# Designing a minibinder against competence protein ComK

The target is competence protein ComK from Bacillaceae.

Target sequence: MKKYAAYTISESTIALLPYTHMEYQTKILDEKGWFYSKQTCWEVIKESCVRDGATYSGKRDAIKSLFSYKQNIPILIDKEKRICAIPSKSPERWDCTWFFYAHVTGYEQHDNTTLLHFRNGQQFQLDSTYYTTKQQLHKAAHIIAYFQLQK

Starting binder: MEKEITFPFPDGRQEDLLQMLRIMDFEYTENGDGTITVQFVEDPNDDDDDQKFRQDFLELLQEFQS

Backbone model:
Amino acid sequence: MKKYAAYTISESTIALLPYTHMEYQTKILDEKGWFYSKQTCWEVIKESCVRDGATYSGKRDAIKSLFSYKQNIPILIDKEKRICAIPSKSPERWDCTWFFYAHVTGYEQHDNTTLLHFRNGQQFQLDSTYYTTKQQLHKAAHIIAYFQLQK
Amino acid sequence: MEKEITFPFPDGRQEDLLQMLRIMDFEYTENGDGTITVQFVEDPNDDDDDQKFRQDFLELLQEFQS
């Protein structure tokens, strides 16, 4: 178990989970195991955007302008490494989970939720409907395709 | 509407493209000559937003051939 004041998102980051704890606010699923951060999921995302050279709002507004998406915008943190963070619901919600496009190999309906399949063989039951999850994944795929396929 | 698009792989990005196709629920065939053929068939059960997402992605793939 690795513990951080601030966790840095990387290619190995699979998901950011809100975590109710006295000291830590985020539990992170990483290819290298579980990590914990004192920052909220939102703070981890915002700091990663700044490290890439733009604020969260700047990245979000660019995507809204280019694709006409209205809410719950996936954030392309690093287009070359395909680091695209997908919110499960409104980022302002305390229970918003973030998962990373490059690690998703499949998704399927599980009652009123969605079962995500990750590249490392793990599964994760996402508290979001299949339809919502499909829309979010489709948005992320389109964003990545736009920036990576058009040269 | 039913549509087929054939386009070349980007060098070094074949697996990235295949993930995109799987995530978007497209049918595809790797042709063995460095191209991929992608099939899109409209699903009448998809809502307007999902149809738009898939259509926009298909248009992007067509631009990729250019």

All structures here are computed, as is every verdict on whether an edit strengthens, weakens or preserves binding; none is measured.

## Met20→Ala/Asp47→His

The binder with Met20→Ala/Asp47→His is predicted to be a comparable hit to the current lead, the starting design, which stays in place. Met20, in the binder's first helix, rests against target Ile144 and Ala145. Alanine gives up that packing but makes a backbone hydrogen bond to target Tyr101. In a binder loop, His47 stacks against and hydrogen bonds to target Tyr131, which aspartate only brushed. Gains and losses may cancel.

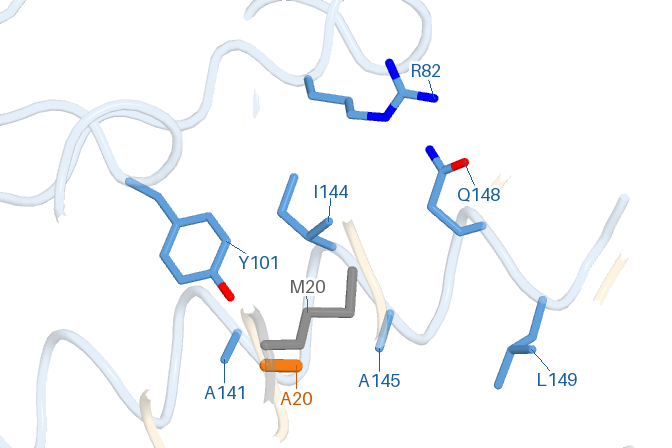
Met20→Ala near target Tyr101, Ile144 and Ala145, with the old side chain gray, the new one orange and target residues blue. Each close-up shows one of several predicted models, with close polar atoms joined by dashes; the description keeps to bonds found in a majority of the models.

## Ile23→Trp/Glu63→Gln

Compared with the current lead, the mutant carrying Ile23→Trp/Glu63→Gln shows a predicted loss of affinity and is dropped. Ile23, in the first helix, nestles among target Tyr101, Val104, Tyr107 and Leu137, whereas Glu63 has no lasting contact. The mutant cannot be placed reliably on the target. Tryptophan may be too bulky for this hydrophobic pocket, although the paired edits leave the cause open.

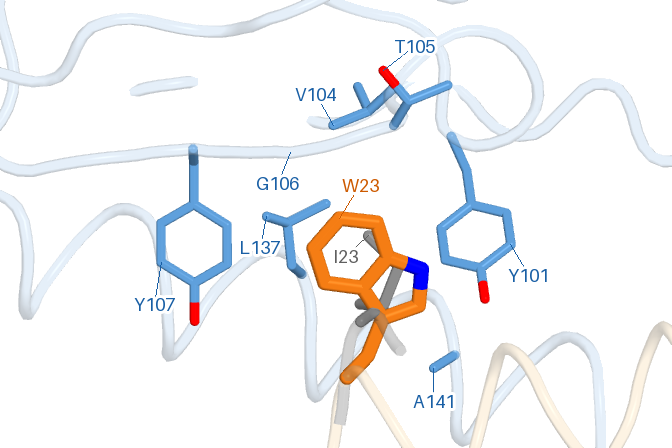
Ile23→Trp among target Tyr101, Val104, Tyr107 and Leu137.

## Asp47→Glu/Glu63→Met

The Asp47→Glu/Glu63→Met mutant is expected to keep the affinity of the current lead and does not replace it. Glutamate loses Asp47's faint touch on target Tyr131, and binder position 63 stays out of steady contact. Neither side chain appears to contribute much.

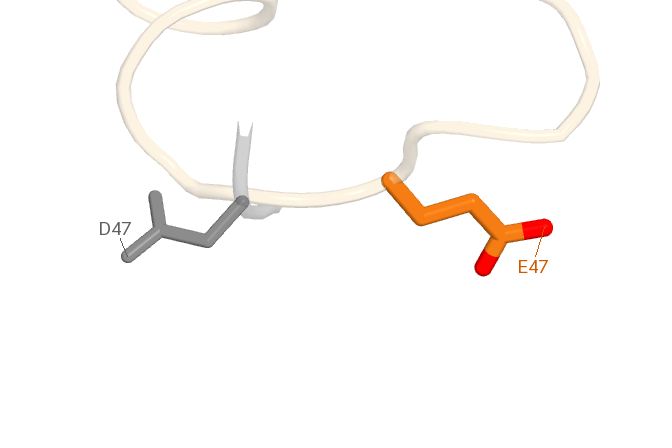
Asp47→Glu, with the old binder laid onto the new pose and no target residue close enough to draw.

## Pro10→Met/Arg13→Lys

With Pro10→Met/Arg13→Lys, the binder is modelled as a similar hit to the current lead, so neither edit is kept. Both sit in the loop before the first helix. Lysine, another long cationic residue, preserves arginine's hydrogen bond to the backbone of target Gln148. Met10 reaches target Leu149, where proline had no steady contact, but brings no evident benefit.

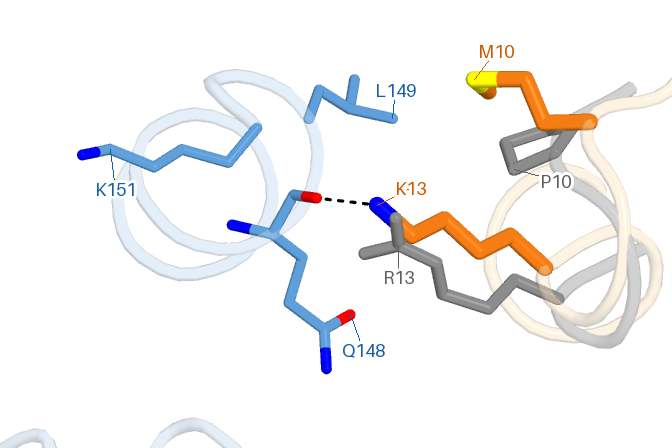
Pro10→Met/Arg13→Lys beside target Gln148, Leu149 and Lys151.

## Gln19→His/Asp49→Leu

Relative to the current lead, Gln19→His/Asp49→Leu brings a computed gain in affinity, and both edits are carried forward. In the first helix, His19 retains glutamine's packing against target Tyr101 and Ala102 and its hydrogen bond to the Val104 backbone. It loses the bonds to target Arg82 and the Tyr101 backbone. In the second helix, Asp49 grazed target Tyr131, and Leu49 now grazes Gln135.

These contacts do not explain the gain. Leucine's greater preference for helices might help, as might histidine's rigid ring, but neither edit is tested alone.

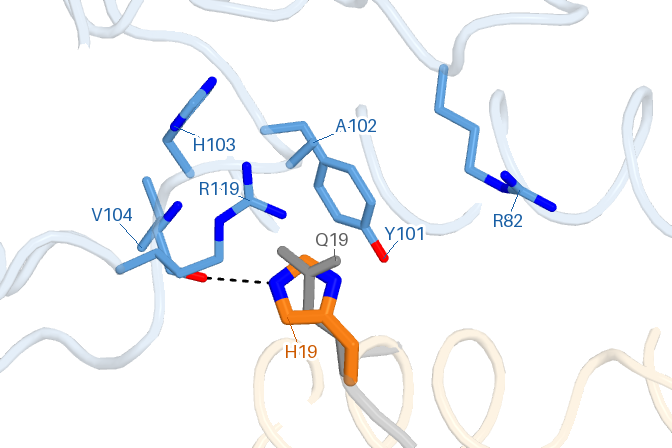
Gln19→His near target Arg82, Tyr101, Ala102 and Val104.

## His19→Phe/Phe64→Asn

The His19→Phe/Phe64→Asn mutant is predicted to lose affinity and is set aside. Its binding arrangement is uncertain, so only the old contacts guide us. Phenylalanine cannot supply His19's hydrogen bond to the target Val104 backbone. Near the end of the binder's second helix, small, polar asparagine replaces a ring that lay against target Leu149 and Gln150. Either edit could be responsible.

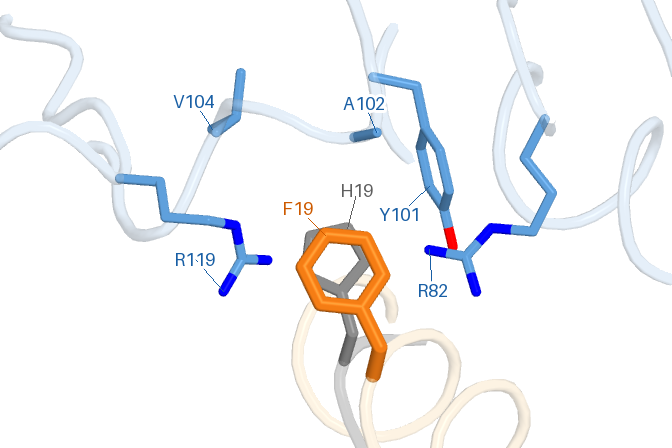
His19→Phe near target Tyr101, Ala102 and Val104.

## Ile23→Lys/Phe53→Leu

The binder with Ile23→Lys/Phe53→Leu is predicted to be a far weaker hit, and the current lead stands. No trustworthy complex emerges. Lysine would bring a charge into the pocket formed by target Tyr101, Val104 and Leu137, where shedding its water would be costly. That is a plausible cause, but the second helix also loses the Phe53 ring that touched target Tyr69.

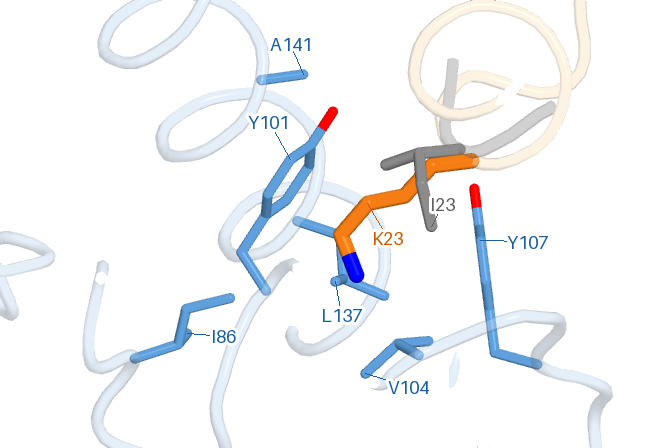
Ile23→Lys, laid onto the earlier design's pose, among target Tyr101, Val104, Tyr107 and Leu137.

## Arg13→Leu/Phe64→Tyr

Against the current lead, the binder carrying Arg13→Leu/Phe64→Tyr shows essentially no change in modelled affinity and is not adopted. Leu13 loses the hydrogen bond to the target Gln148 backbone and only skims the surface, which suggests that bond is dispensable. Tyr64 lets go of target Gln150 but keeps an aromatic ring against Leu149.

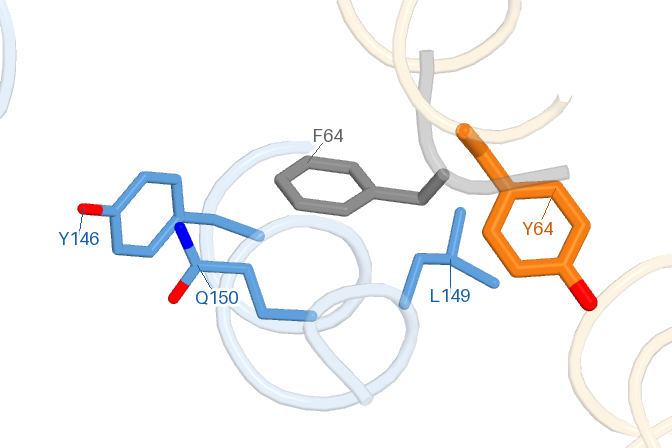
Phe64→Tyr beside target Tyr146, Leu149 and Gln150.

## Ile23→Val/Leu60→Glu

The Ile23→Val/Leu60→Glu mutant is expected to bind more weakly than the current lead and is discarded. Valine, one carbon shorter, still meets target Tyr101 and Leu137 and adds Ala141, but loses Val104 and the backbone hydrogen bonds to Tyr107 and His138. In the second helix, Leu60 covered target Ala145 and Tyr146, which glutamate hardly reaches. Both edits reduce the binder's hydrophobic surface, and either may be costly.

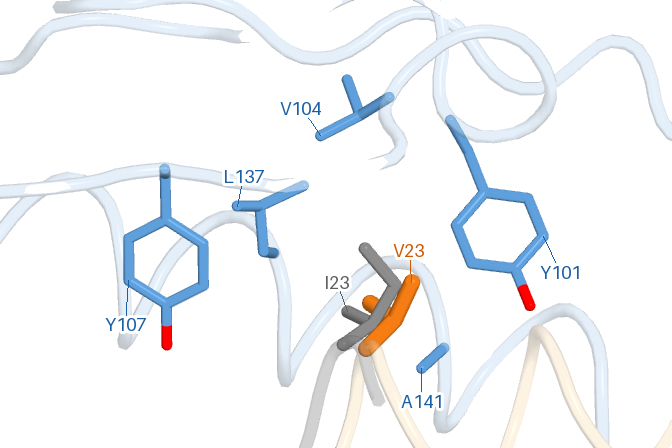
Ile23→Val among target Tyr101, Val104, Leu137 and Ala141.

## Ile23→Phe/Phe57→Tyr

With Ile23→Phe/Phe57→Tyr, the binder is computed to be a much weaker hit than the current lead, which is retained. Its position on the target cannot be trusted. Phenylalanine, like tryptophan, may crowd the pocket that holds Ile23. However, Phe57 in the second helix lay against target Ala145, and a hydroxyl added beside that nonpolar residue could also be unwelcome.

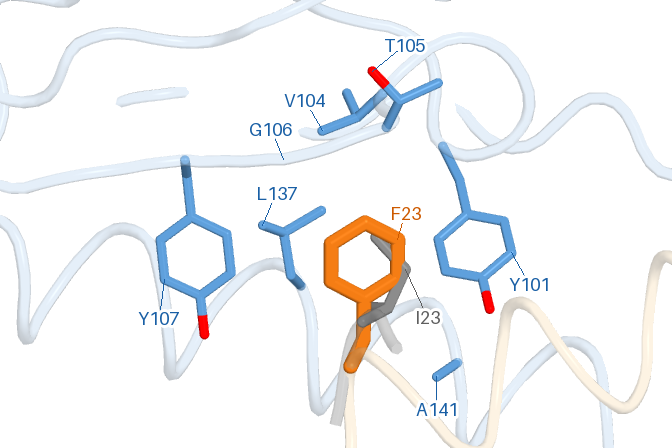
Ile23→Phe among target Tyr101, Val104, Tyr107 and Leu137.

## Ile23→Ala/Phe64→Tyr

Compared with the current lead, Ile23→Ala/Phe64→Tyr gives a predicted drop in affinity, and the edits are left behind. Alanine makes only glancing contact with the pocket around target Tyr101 and Leu137, while Tyr64 lies against target Leu149 and Lys151. Because Phe64→Tyr was tolerated in an earlier pairing, the underfilled pocket is the likelier cause.

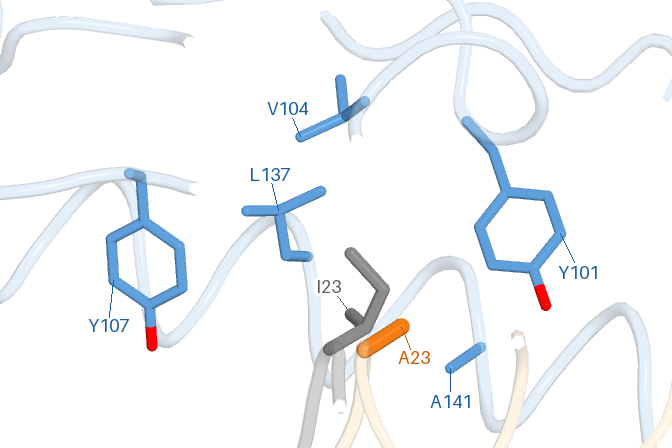
Ile23→Ala among target Tyr101, Val104, Leu137 and Ala141.

## Arg13→Leu/Phe53→Tyr

The Arg13→Leu/Phe53→Tyr mutant is predicted to match the current lead's affinity and is not taken further. Leu13 again forfeits the hydrogen bond to target Gln148. Tyr53 keeps phenylalanine's contact with target Tyr69 and adds Lys139, so the site seems to accept a hydroxyl without rewarding it.

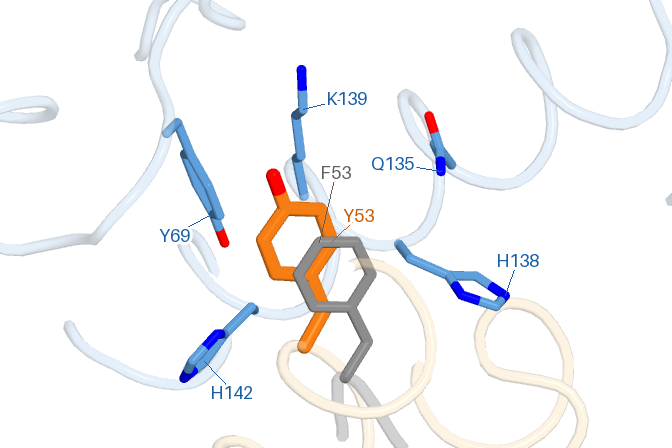
Phe53→Tyr near target Tyr69, His138 and Lys139.

## Asp25→Gln/Asp50→Val

The binder with Asp25→Gln/Asp50→Val is modelled as a stronger hit and becomes the current lead. Asp25, in the loop after the first helix, scarcely reached target Tyr107 and Tyr130. The longer, neutral glutamine lies against Tyr107 and hydrogen bonds to both tyrosines and to target Lys134. In the second helix, Val50 trades a salt bridge with Lys134 for packing against target Gln135 and His138.

Exposed salt bridges compete with water, so closer packing can plausibly outweigh one. The credit here belongs to the pair.

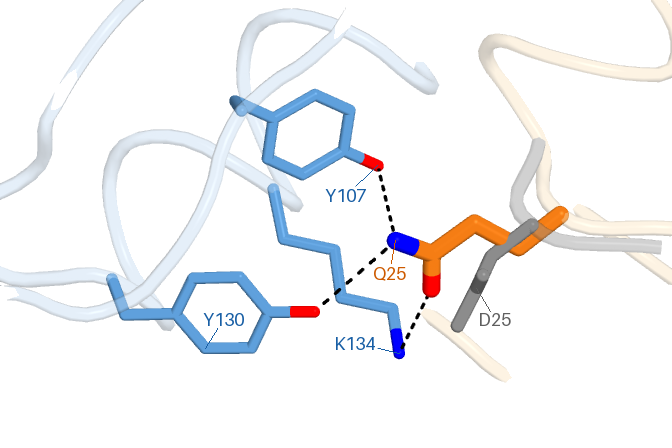
Asp25→Gln beside target Tyr107, Tyr130 and Lys134.

## Met20→Thr/Gln25→Met

Relative to the current lead, the mutant carrying Met20→Thr/Gln25→Met shows little change in computed affinity, so Met20 and Gln25 stay. Thr20 exchanges packing against target Ile144 and Ala145 for contact with Ala141 and a hydrogen bond to Tyr101. Met25 still leans on target Tyr107 but loses glutamine's hydrogen bonds. Unless threonine compensates, reaching Tyr107 may matter more than those bonds.

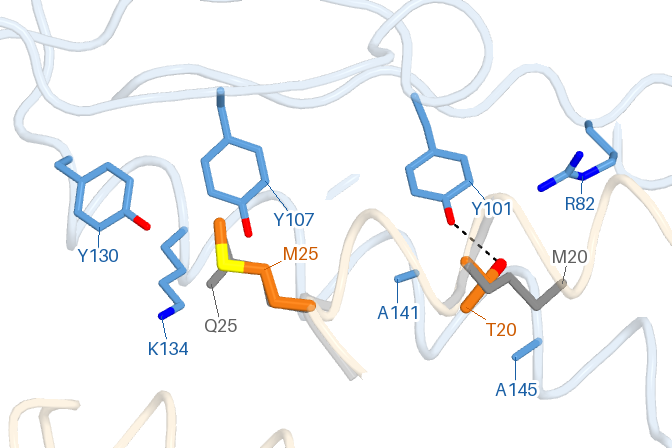
Met20→Thr/Gln25→Met near target Tyr101, Tyr107, Tyr130, Lys134 and Ala141.

## Leu17→Phe/Met24→Gly

The Leu17→Phe/Met24→Gly mutant is expected to lose affinity, leaving the current lead unchanged. Both positions are in the first helix, and 17 has no steady target contact before or after. Gly24 retains the backbone hydrogen bond to target His138 but has no side chain to cover His138 and Ala141. That gap, or glycine's tendency to loosen helices, may explain the loss, though Phe17 could also disturb the binder's fold.

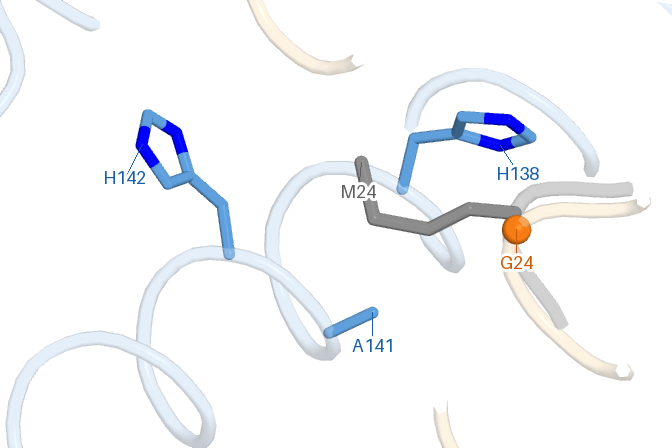
Met24→Gly beside target His138, Ala141 and His142.

## Thr6→Glu/Phe53→Ile

With Thr6→Glu/Phe53→Ile, the binder is predicted to be a far stronger hit and takes over as the current lead. Position 6, in the binder's first strand, makes no steady target contact with either residue. Ile53 keeps phenylalanine's contacts with target Tyr69, His138 and Lys139 and adds His142. Meanwhile, binder Ile23 gains contact with target Ala141, and binder Asp47 with Gln135.

The compact, branched side chain may let the helices seat more closely. Still, these modest changes only partly explain so large a gain, and Glu6 could contribute indirectly.

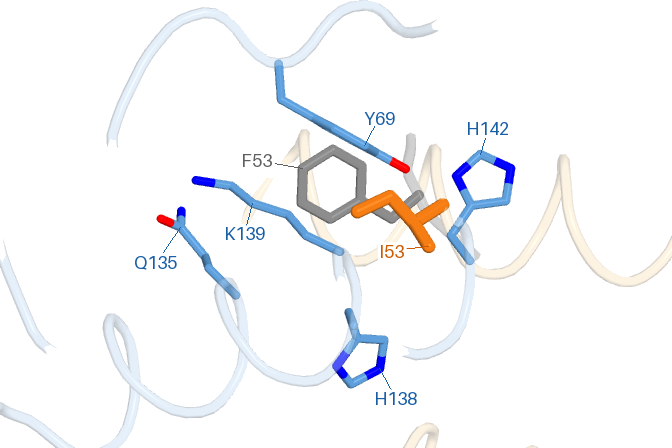
Phe53→Ile among target Tyr69, His138, Lys139 and His142.

## Pro8→Glu/Met24→Leu

Compared with the current lead, the binder carrying Pro8→Glu/Met24→Leu shows a predicted loss of affinity and is not kept. It also binds in a different arrangement in the model. Glu8 loses the loop proline's contact with target Leu149. Leu24 leaves target His138 and Ala141 and only brushes Ala145 and Leu149. Branched leucine may fit less well than flexible methionine, or removing proline may relax the loop.

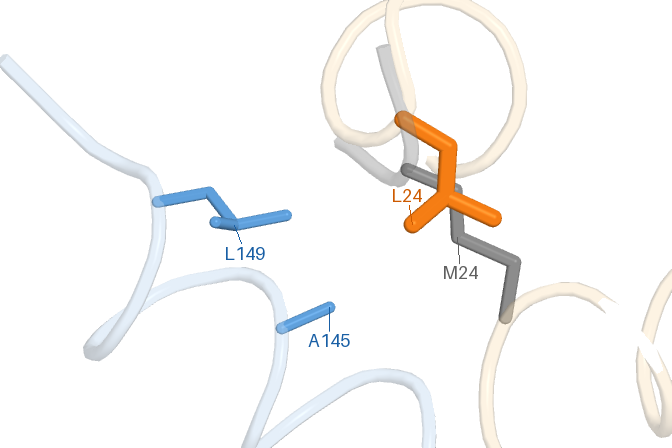
Met24→Leu near target Ala145 and Leu149, with the old binder laid onto the new pose.

## The final design

The best design overall carries Thr6→Glu/Gln19→His/Asp25→Gln/Asp49→Leu/Asp50→Val/Phe53→Ile. It is predicted to bind far better than the starting binder, with a confidently modelled interface.

Final binder: MEKEIEFPFPDGRQEDLLHMLRIMQFEYTENGDGTITVQFVEDPNDDDLVQKIRQDFLELLQEFQS

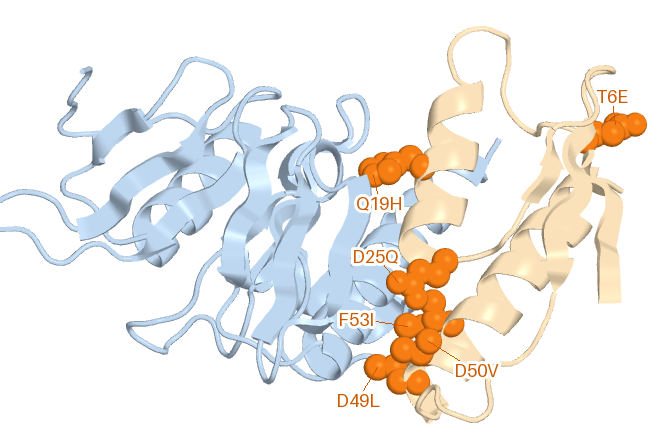
The final complex, with the target pale blue, the binder pale orange and side chains that differ from the start shown as orange spheres.

## What ComK wants from a binder

On the first helix, the predictions favor isoleucine at 23, filling the pocket of target Tyr101, Val104, Leu137 and Ala141. Every mutant with a larger, smaller or charged residue there fares worse, though each carries a second edit. They also favor methionine at 24, against target His138 and Ala141, and histidine at 19, which both packs and hydrogen bonds. In the following loop, a long neutral side chain at 25 suits target Tyr107.

On the second helix, the favored face is largely hydrophobic. Leu49, Val50 and Ile53 meet the target region around Tyr69, Gln135 and His138. Phe57 and Leu60 cover target Ala145, and an aromatic ring at 64 meets Leu149. Binder Asp16 and Asp46 form salt bridges with target Arg82 and Lys134, but their importance is untested. Binder positions 10, 13, 20, 47 and 63 appear tolerant.

The predictions argue against replacing Ile23 or Met24 and, more tentatively because the edits come in pairs, against phenylalanine at 19, glutamate at 8, or added polarity as in Tyr57, Glu60 and Asn64.